Designing an antibody Fv against a DUF2218 protein

The target is a DUF2218 domain-containing protein from Sphingomonadaceae: MSFVSKAFVSTASGDKYVQQLIKHWSHRFETSYADGEGLVPFSDVASASFTSDPEGIRIVLRTSGAEEAETLRGVIESHLDRFAFREAPLSYTWEDGR

Starting Fv, with heavy (H:) and light (L:) chains each numbered sequentially: VH: QVQLQESGPGLVKPSETLSLTCTVSGFSDELEIYHWVRQAPGKGLEWLGVINGGGDAGYNTPFTSRLTISVDTSKNQFSLKLSSVTAADTAVYYCAREDDEAFEHWGQGTLVTVSS VL: EIVLTQSPDFQSVTPKEKVTITCRASQSVWISLHWYQQKPDQSPKLLIKHGSELLSGIPSRFSGSGSGTDFTLTINSLEAEDAATYYCQQTYGGLLTFGQGTKLEIK

In silico complex, binder last:
């Protein structure tokens, strides 16, 4: 069963934060980064994509269910906030759906 | 092999600025993440702050008004300045590099004493 | 701020015994918790990262478990060289913290 969560994070530094997050998680996951889009495969059933532009970061989180989504939303927020040293906490508006 | 070494004066007078430098051997780029940690005599570890190779820095809450961390990538160095010091700032100061969130590489530490 | 509380603060131990040290976080830190060993006059040494990942070169008598708020460091057959202070550390958020430390001494 697939569960999709989406968010937009307003920041002028989205490219920097996504690149740092992908580098950080490349030690644990088989990440990829190309053309402003980062992908983090947390597991066979959970992954997140991060797309940045000058206005911010668009996040798409796919999980096996709502409980895993709740956990991984928190993980994503905490780790992006880790890299946003000067402006954390960032503002996350999560919505379920396509 | 990554090596870090702290340097700077071991004695600082009260109300003055404590200034330390960490020299990193091997490699440095904009995404590498470095930390300062201190340990007062007989006490636990206290995280001070973080910097990346691009110069973005963050500070532990008690230190936001007194602490500045900066980087000079041309010299493979990052630095700490702590202003308005008191005896409570006497500690061993460590620099460290973060790998995969954890601090795998530490300097040997340098004792800084705040005294008249 | 995420507070890490270790137990016990101090333990006097006999070689070959099993030793368990706990670290409780004031809120969930997922798996972003790490264990360090510090001997007198030395820098901290990373033993375990992300709750349970033993670093290369660390003896297999060391192990870690837990996620969320409750974490455990175990030494399955204590050796004299394991006398040290042990710290947990969380790196979940932007403000990193260490536990207060657990000192192990040999009887």
């Amino acid at each position: 069963m697939s569960f999709v969560s989406k968010a937009f994070v307003s920041t002028a530094s989205g490219d920097k934060y996504v690149q740092q997050l992908i580098k950080h998680w490349s030690h644990r996951f088989e990440t990829s980064y190309a053309d402003g889009e980062g992908l983090v495969p947390f597991s066979d059933v959970a992954s997140a994509s991060f797309t940045s532009d000058p206005e911010g970061i668009r996040i798409v989180l796919r999980t096996s269910g709502a409980e895993e989504a709740e956990t991984l939303r928190g993980v994503i927020e905490s780790h992006l906030d880790r890299f946003a040293f000067r402006e954390a906490p960032l503002s996350y508006t999560w919505e379920d759906g396509r | 092999q990554v090596q870090l070494q702290e340097s700077g004066p071991g004695l600082v007078k009260p109300s003055e600025t404590l200034s330390l430098t960490c020299t990193v051997s091997g490699f440095s780029d904009e995404l590498e993440i470095y930390h300062w940690v201190r340990q007062a005599p007989g006490k636990g570890l206290e995280w001070l702050g973080v910097i990346n190779g691009g110069g973005d820095a963050g500070y532990n809450t008690p230190f936001t008004s007194r602490l500045t961390i900066s980087v000079d990538t041309s010299k493979n160095q990052f630095s700490l300045k702590l202003s308005s010091v008191t005896a409570a700032d006497t500690a061993v100061y460590y620099c460290a590099r973060e790998d995969d969130e954890a601090f795998e590489h530490w300097g040997q530490g340098t004792l800084v004493t705040v005294s008249s | 701020e995420i507070v890490l509380t270790q137990s016990p603060d101090f333990q006097s131990v006999t070689p070959k015994e099993k030793v368990t040290i706990t670290c409780r976080a004031s809120q969930s830190v997922w798996i972003s918790l790490h264990w360090y060993q510090q001997k007198p006059d030395q820098s901290p040494k990373l033993l375990i990262k992300h709750g349970s990942e033993l670093l290369s070169g660390i003896p297999s008598r060391f192990s870690g478990s837990g996620s969320g708020t409750d974490f455990t460091l175990t030494i399955n057959s204590l050796e004299a060289e394991d006398a040290a202070t042990y710290y947990c550390q969380q790196t979940y958020g932007g403000l990193l913290t260490f536990g207060q430390g657990t000192k192990l001494e040999i009887k």

The structures here are computed, and every verdict on binding is a prediction from scoring a modeled interface, not a measurement.

Candidate 1. H:Glu101→Leu replaces a CDR-H3 residue that hydrogen-bonds to target His24 and His79. The predicted effect is neutral, so the starting design stays. Leucine gives up both bonds and rests against target His24, Arg82 and Phe83, while CDR-H1 loses its contacts with target Lys23. The new packing seems roughly to offset the losses.

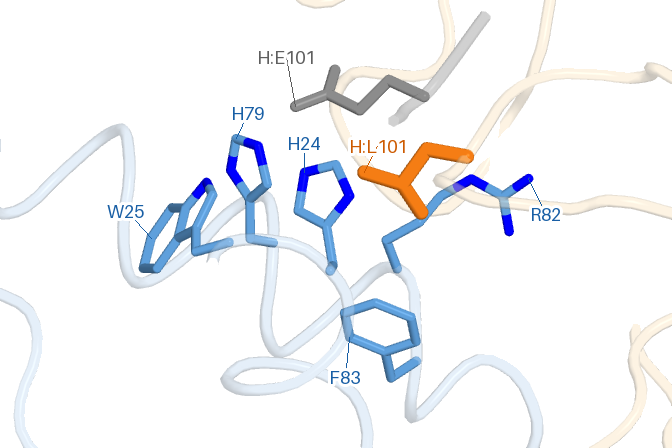
H:Glu101→Leu near target His24, His79, Arg82 and Phe83, with the old side chain gray, the new one orange and target residues blue. Throughout, dashed lines are the polar contacts of just the one model drawn; the text follows the consensus of the predictions, so the two can differ.

Candidate 2. L:Leu96→Ile alters a CDR-L3 residue that only grazes target Arg82. The two designs are about level by the score, and the change is not kept. Isoleucine makes the same marginal contact. The hydrogen bond from H:Asn52 to target Gln20 disappears, which suggests that it contributes little.

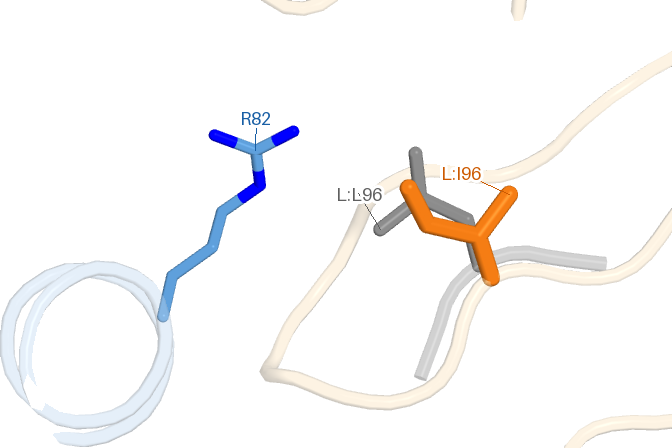
L:Leu96→Ile beside target Arg82.

Candidate 3. L:Thr91→Trp enlarges a CDR-L3 residue whose backbone hydrogen-bonds to target Arg82. The predicted effect is strongly negative. Tryptophan keeps that bond and leans on the arginine, but H:Leu31 and H:Asn52 lose their bonds to target Gln20. The bulky ring may disturb how the Fv sits, though the contacts hardly explain so large a drop.

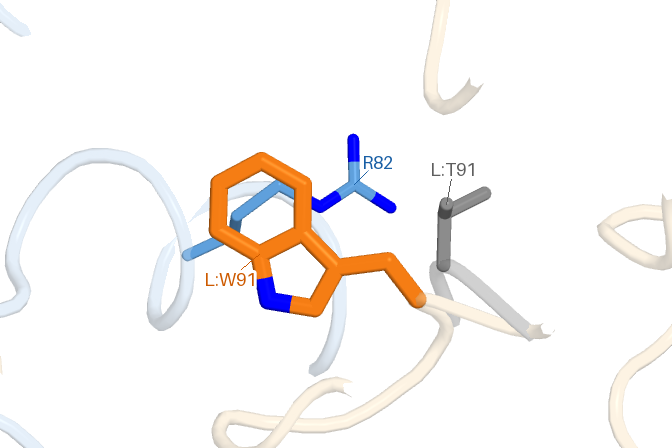
L:Thr91→Trp next to target Arg82.

Candidate 4. H:Asp56→Ser comes with L:Trp30→Tyr. The CDR-H2 aspartate forms salt bridges with target Lys16 and Arg86 and touches Phe85, while the CDR-L1 tryptophan covers target Val75 and His79. By the score, the pair is far inferior to the starting design. No reliable bound arrangement emerges, so there are no new contacts to interpret. Lost charge, a smaller ring or both could be responsible.

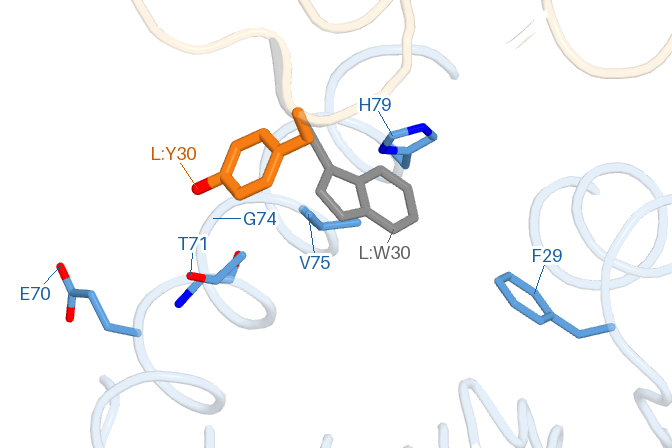
L:Trp30→Tyr laid onto the earlier design's pose, near target Phe29, Val75 and His79.

Candidate 5. H:Asp56→Ser now comes alone, removing the carboxylate that pairs with target Lys16 and Arg86. Again the predicted effect is strongly negative, and the Fv cannot be placed with confidence. A short, neutral serine probably cannot hold these two basic residues. This change is enough to account for the previous result, leaving the effect of L:Trp30→Tyr unknown.

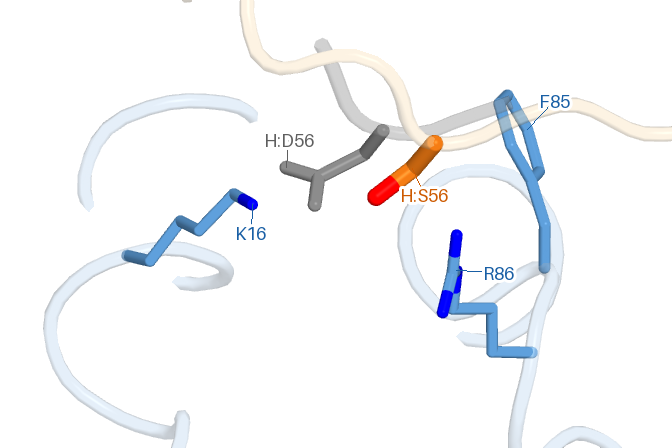
H:Asp56→Ser with target Lys16, Phe85 and Arg86.

Candidate 6. H:Leu31→Asp puts a charge in CDR-H1, where leucine lies against target Gln20 and Lys23 and bonds to that glutamine through its backbone. This candidate is far inferior by the score. Aspartate forms a salt bridge with target Lys23, but the glutamine contacts vanish and CDR-H3 loses packing against target His24 and His27. One ion pair apparently cannot replace the fit of the leucine.

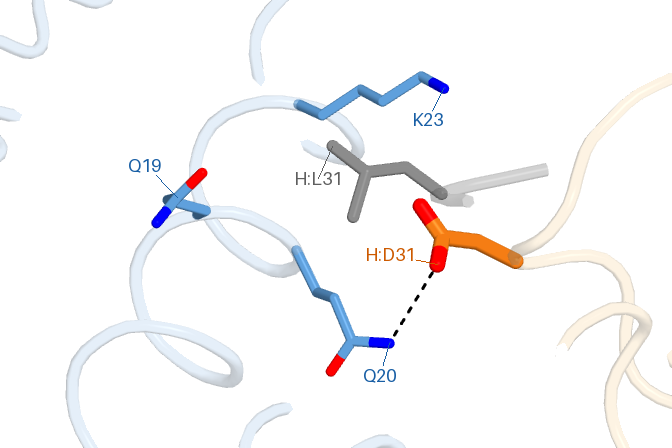
H:Leu31→Asp near target Gln19, Gln20 and Lys23.

Candidate 7. H:Asp100→Leu is combined with L:Tyr92→Met. The CDR-H3 aspartate touches target His27 and Arg28. The CDR-L3 tyrosine lies over target Val75 and Ser78, bonding to the backbone of target Gly74 and, through its own backbone, to that serine. The predicted effect is large and negative, with no trustworthy model of the complex. Both replacements remove polar groups, but their shares of the loss cannot be separated.

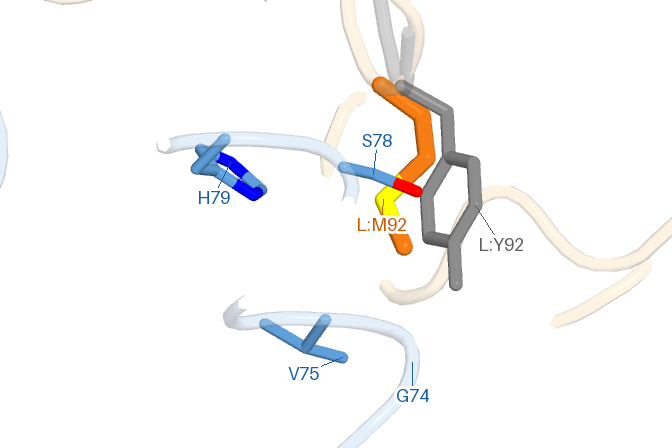
L:Tyr92→Met with target Gly74, Val75, Ser78 and His79.

Candidate 8. L:Tyr92→Arg swaps the same ring, which contacts target Gly74, Val75 and Ser78, for a flexible cation. The result is inferior by the score. Arginine pairs with target Glu77 and the Fv shifts, losing two hydrogen bonds to target Gln20 and the bridge from H:Asp56 to target Arg86. The tyrosine probably helps set the orientation of the whole binder.

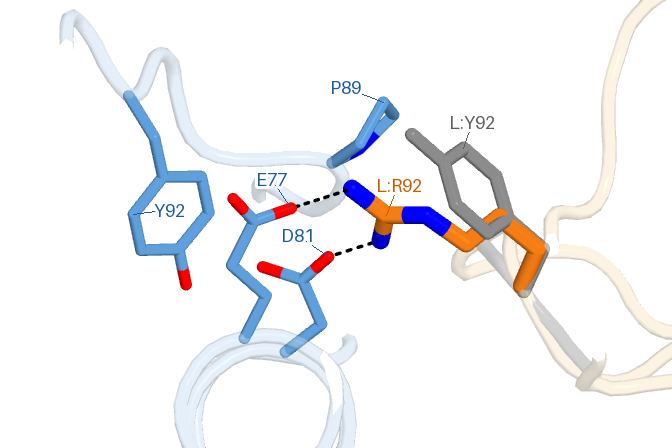
L:Tyr92→Arg near target Glu77, Asp81 and Pro89, with the old binder laid onto the new pose.

Candidate 9. L:Glu53→Arg reverses the charge of a CDR-L2 residue that forms a salt bridge with target Arg28. Its predicted effect is negative. The new arginine bonds to the backbone of target His27 but sits close to target Arg28, which also loses its hydrogen bond with L:His50. Turning attraction into repulsion is the likely cost.

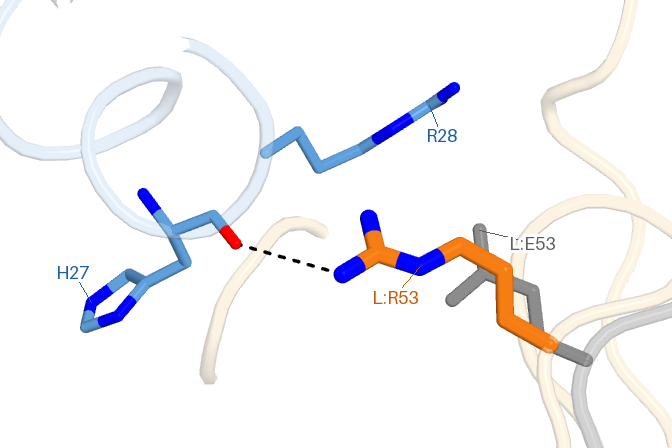
L:Glu53→Arg beside target His27 and Arg28.

Candidate 10. H:Gly55→Trp adds a large side chain in CDR-H2, where glycine scarcely reaches target Arg86. The candidate is inferior by the score, so the starting design remains the best design so far. The ring meets target Lys16 and Gln20, but H:Leu31 and H:Asn52 no longer bond to that glutamine. Tryptophan may crowd its neighbors, or the loop may need glycine's flexibility.

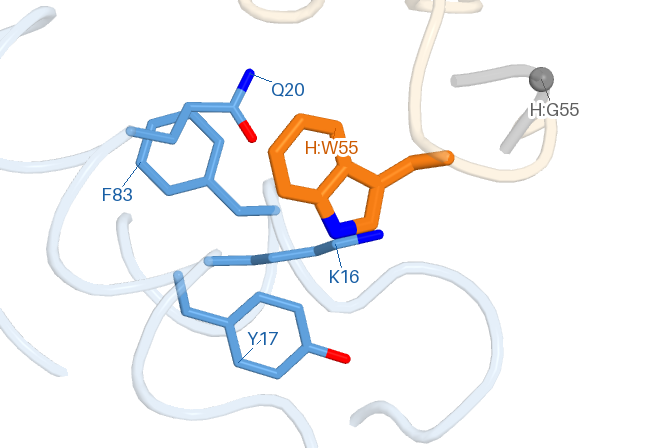
H:Gly55→Trp near target Lys16, Tyr17, Gln20 and Phe83, with the old binder laid onto the new pose.

Candidate 11. L:Gly94→Tyr adds a large side chain in CDR-L3, where glycine only brushes target Arg82. The predicted effect is positive, and the change is carried forward. Tyrosine settles against target Asp81, Ala88 and Pro89, while H:Asn52 loses its bond to target Gln20. Aromatic rings pack well against proline and alanine, so the gain plausibly comes from covering this additional patch.

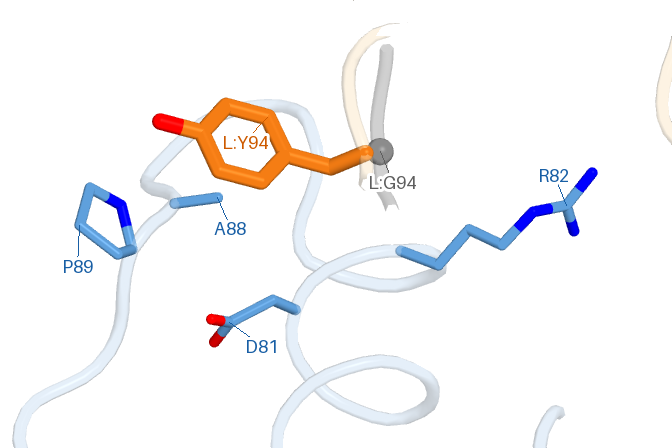
L:Gly94→Tyr with target Asp81, Arg82, Ala88 and Pro89.

Candidate 12. H:Asn52→Asp alters a CDR-H2 residue that now rests against target Phe85. By the score this is superior to the best design so far, and it is kept. Aspartate preserves that contact and adds a salt bridge to target Lys16. It probably helps by supplying a complementary charge with almost no change in shape.

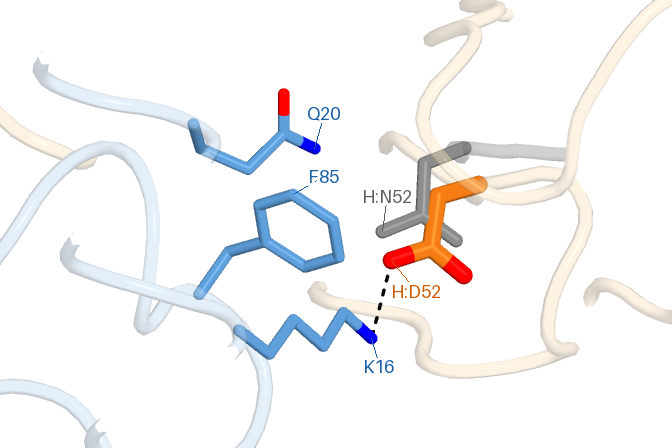
H:Asn52→Asp near target Lys16, Gln20 and Phe85.

Candidate 13. L:Tyr94→Thr shrinks the residue covering target Asp81, Ala88 and Pro89. The predicted effect is negative, so tyrosine stays. Threonine touches target Asp81 and Arg82 but no longer reaches the alanine and proline, supporting the idea that contact with this loop is what makes the ring useful.

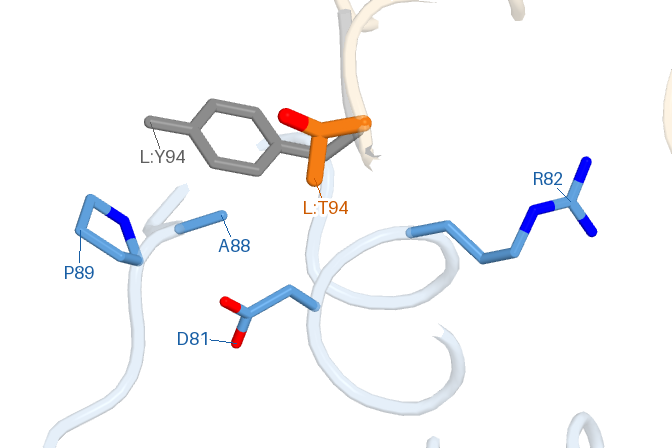
L:Tyr94→Thr with target Asp81, Arg82, Ala88 and Pro89.

Candidate 14. H:Asp56→Asn neutralizes the partner of target Lys16 and Arg86 while keeping its size. This proves inferior by the score and is dropped. A hydrogen bond to target Arg86 replaces the two salt bridges. Taken with the serine result, this suggests that the position needs the charge itself.

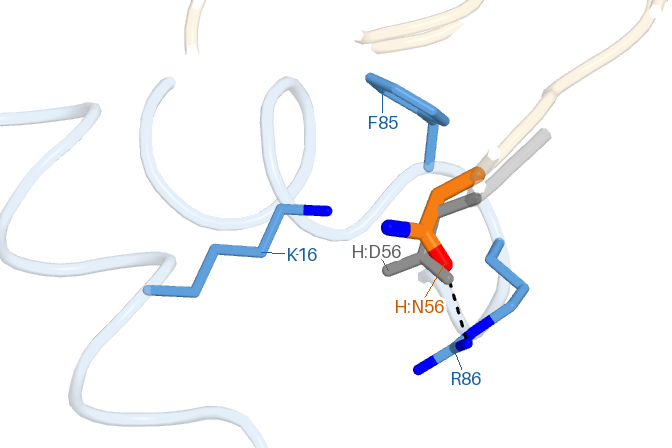
H:Asp56→Asn beside target Lys16, Phe85 and Arg86.

Candidate 15. H:Glu101→Leu is paired with L:Ser32→Asp. The glutamate bonds to target His24 and His79 and touches Arg82, while the CDR-L1 serine makes only faint contact with target His79. Together their predicted effect is positive, and both join the best design so far. Leucine nestles against target His24, Arg82 and Phe83, L:Asp32 bonds to target His79, and H:Asp100 gains a bond to target His24. Both histidines thus keep polar partners while nonpolar packing grows, which may explain the gain. Leucine alone is neutral in the starting design and the aspartate is untested alone, so the credit belongs to the pair.

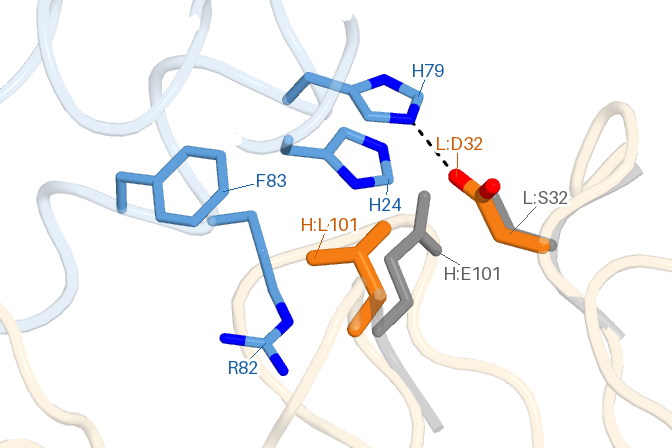
H:Glu101→Leu and L:Ser32→Asp with target His24, His79, Arg82 and Phe83.

Candidate 16. H:Val50→Trp accompanies L:Tyr92→Gln. The CDR-H2 valine touches target Phe85, and the tyrosine spans target Gly74, Val75, Ser78 and His79. The combination is far inferior by the score. Tryptophan contacts target Arg82 and Phe85, but H:Ile33 and H:Asp52 lose that phenylalanine, and glutamine holds only target Ser78. Crowding at one site, lost coverage at the other, or both may be the cause.

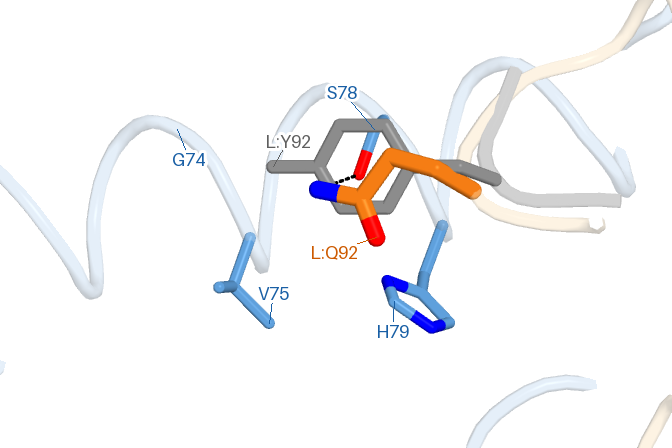
L:Tyr92→Gln near target Gly74, Val75, Ser78 and His79.

Candidate 17. H:Ile33→Tyr comes with L:Gly93→Tyr. The CDR-H1 isoleucine sits against target Phe83 and Phe85, and the CDR-L3 glycine skims target Ser78 and Arg82. The predicted effect is negative, and neither is kept. H:Tyr33 retains both phenylalanines and bonds to target Gln20, while L:Tyr93 gains no contact. H:Leu31 loses its bond to that glutamine and H:Leu101 leaves target Arg82, although CDR-H1 regains target Lys23. The added bulk may unsettle the fit, but neither change can be singled out.

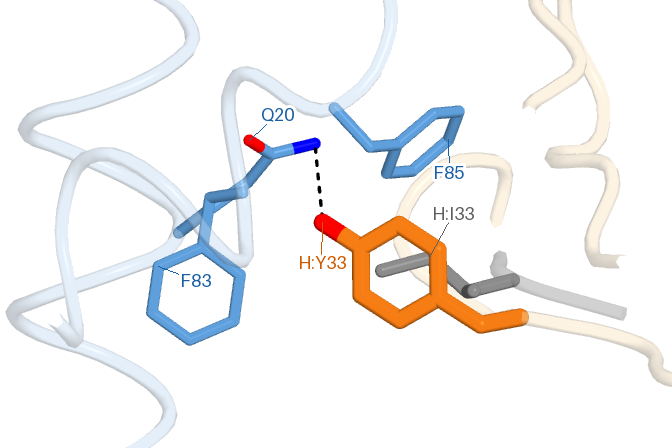
H:Ile33→Tyr with target Gln20, Phe83 and Phe85.

The overall best is candidate 15, which carries H:Asn52→Asp, H:Glu101→Leu, L:Ser32→Asp and L:Gly94→Tyr. It is far superior to the start by the score, and its interface is modeled with confidence.

Final sequence: VH: QVQLQESGPGLVKPSETLSLTCTVSGFSDELEIYHWVRQAPGKGLEWLGVIDGGGDAGYNTPFTSRLTISVDTSKNQFSLKLSSVTAADTAVYYCAREDDLAFEHWGQGTLVTVSS VL: EIVLTQSPDFQSVTPKEKVTITCRASQSVWIDLHWYQQKPDQSPKLLIKHGSELLSGIPSRFSGSGSGTDFTLTINSLEAEDAATYYCQQTYGYLLTFGQGTKLEIK

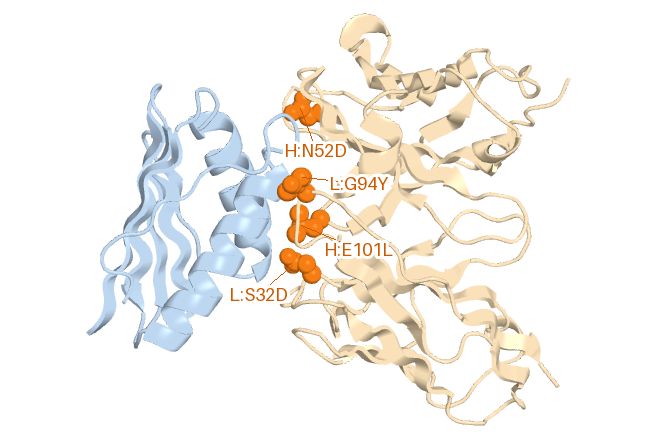
The whole final complex, with the target pale blue, the binder pale orange and side chains that differ from the start as orange spheres.

Against this target, the predictions favor acidic side chains facing the basic residues: H:Asp52 and H:Asp56 at target Lys16, H:Asp56 also at target Arg86, and L:Glu53 at target Arg28. H:Glu98 pairs similarly with target Arg82, although no candidate tests it.

They also favor aliphatic side chains at H:Leu31, against target Gln20, and at H:Leu101, against target His24 and Phe83, the latter together with L:Asp32 as a partner for target His79. Aromatic rings suit L:Tyr92, along the target helix from Gly74 to His79, and L:Tyr94, over target Ala88 and Pro89. In the model, L:Trp30 covers target Trp25, Phe29 and Val75, and H:Ile33 and H:Val50 meet target Phe85, though none of the three is changed alone.

The predictions argue against neutralizing H:Asp56, placing a positive charge beside target Arg28, trading the packing of H:Leu31 or L:Tyr92 for a salt bridge, and putting tryptophan at L:Thr91 or H:Gly55. Extra bulk appears most useful where it reaches uncovered surface and leaves the main contacts in place.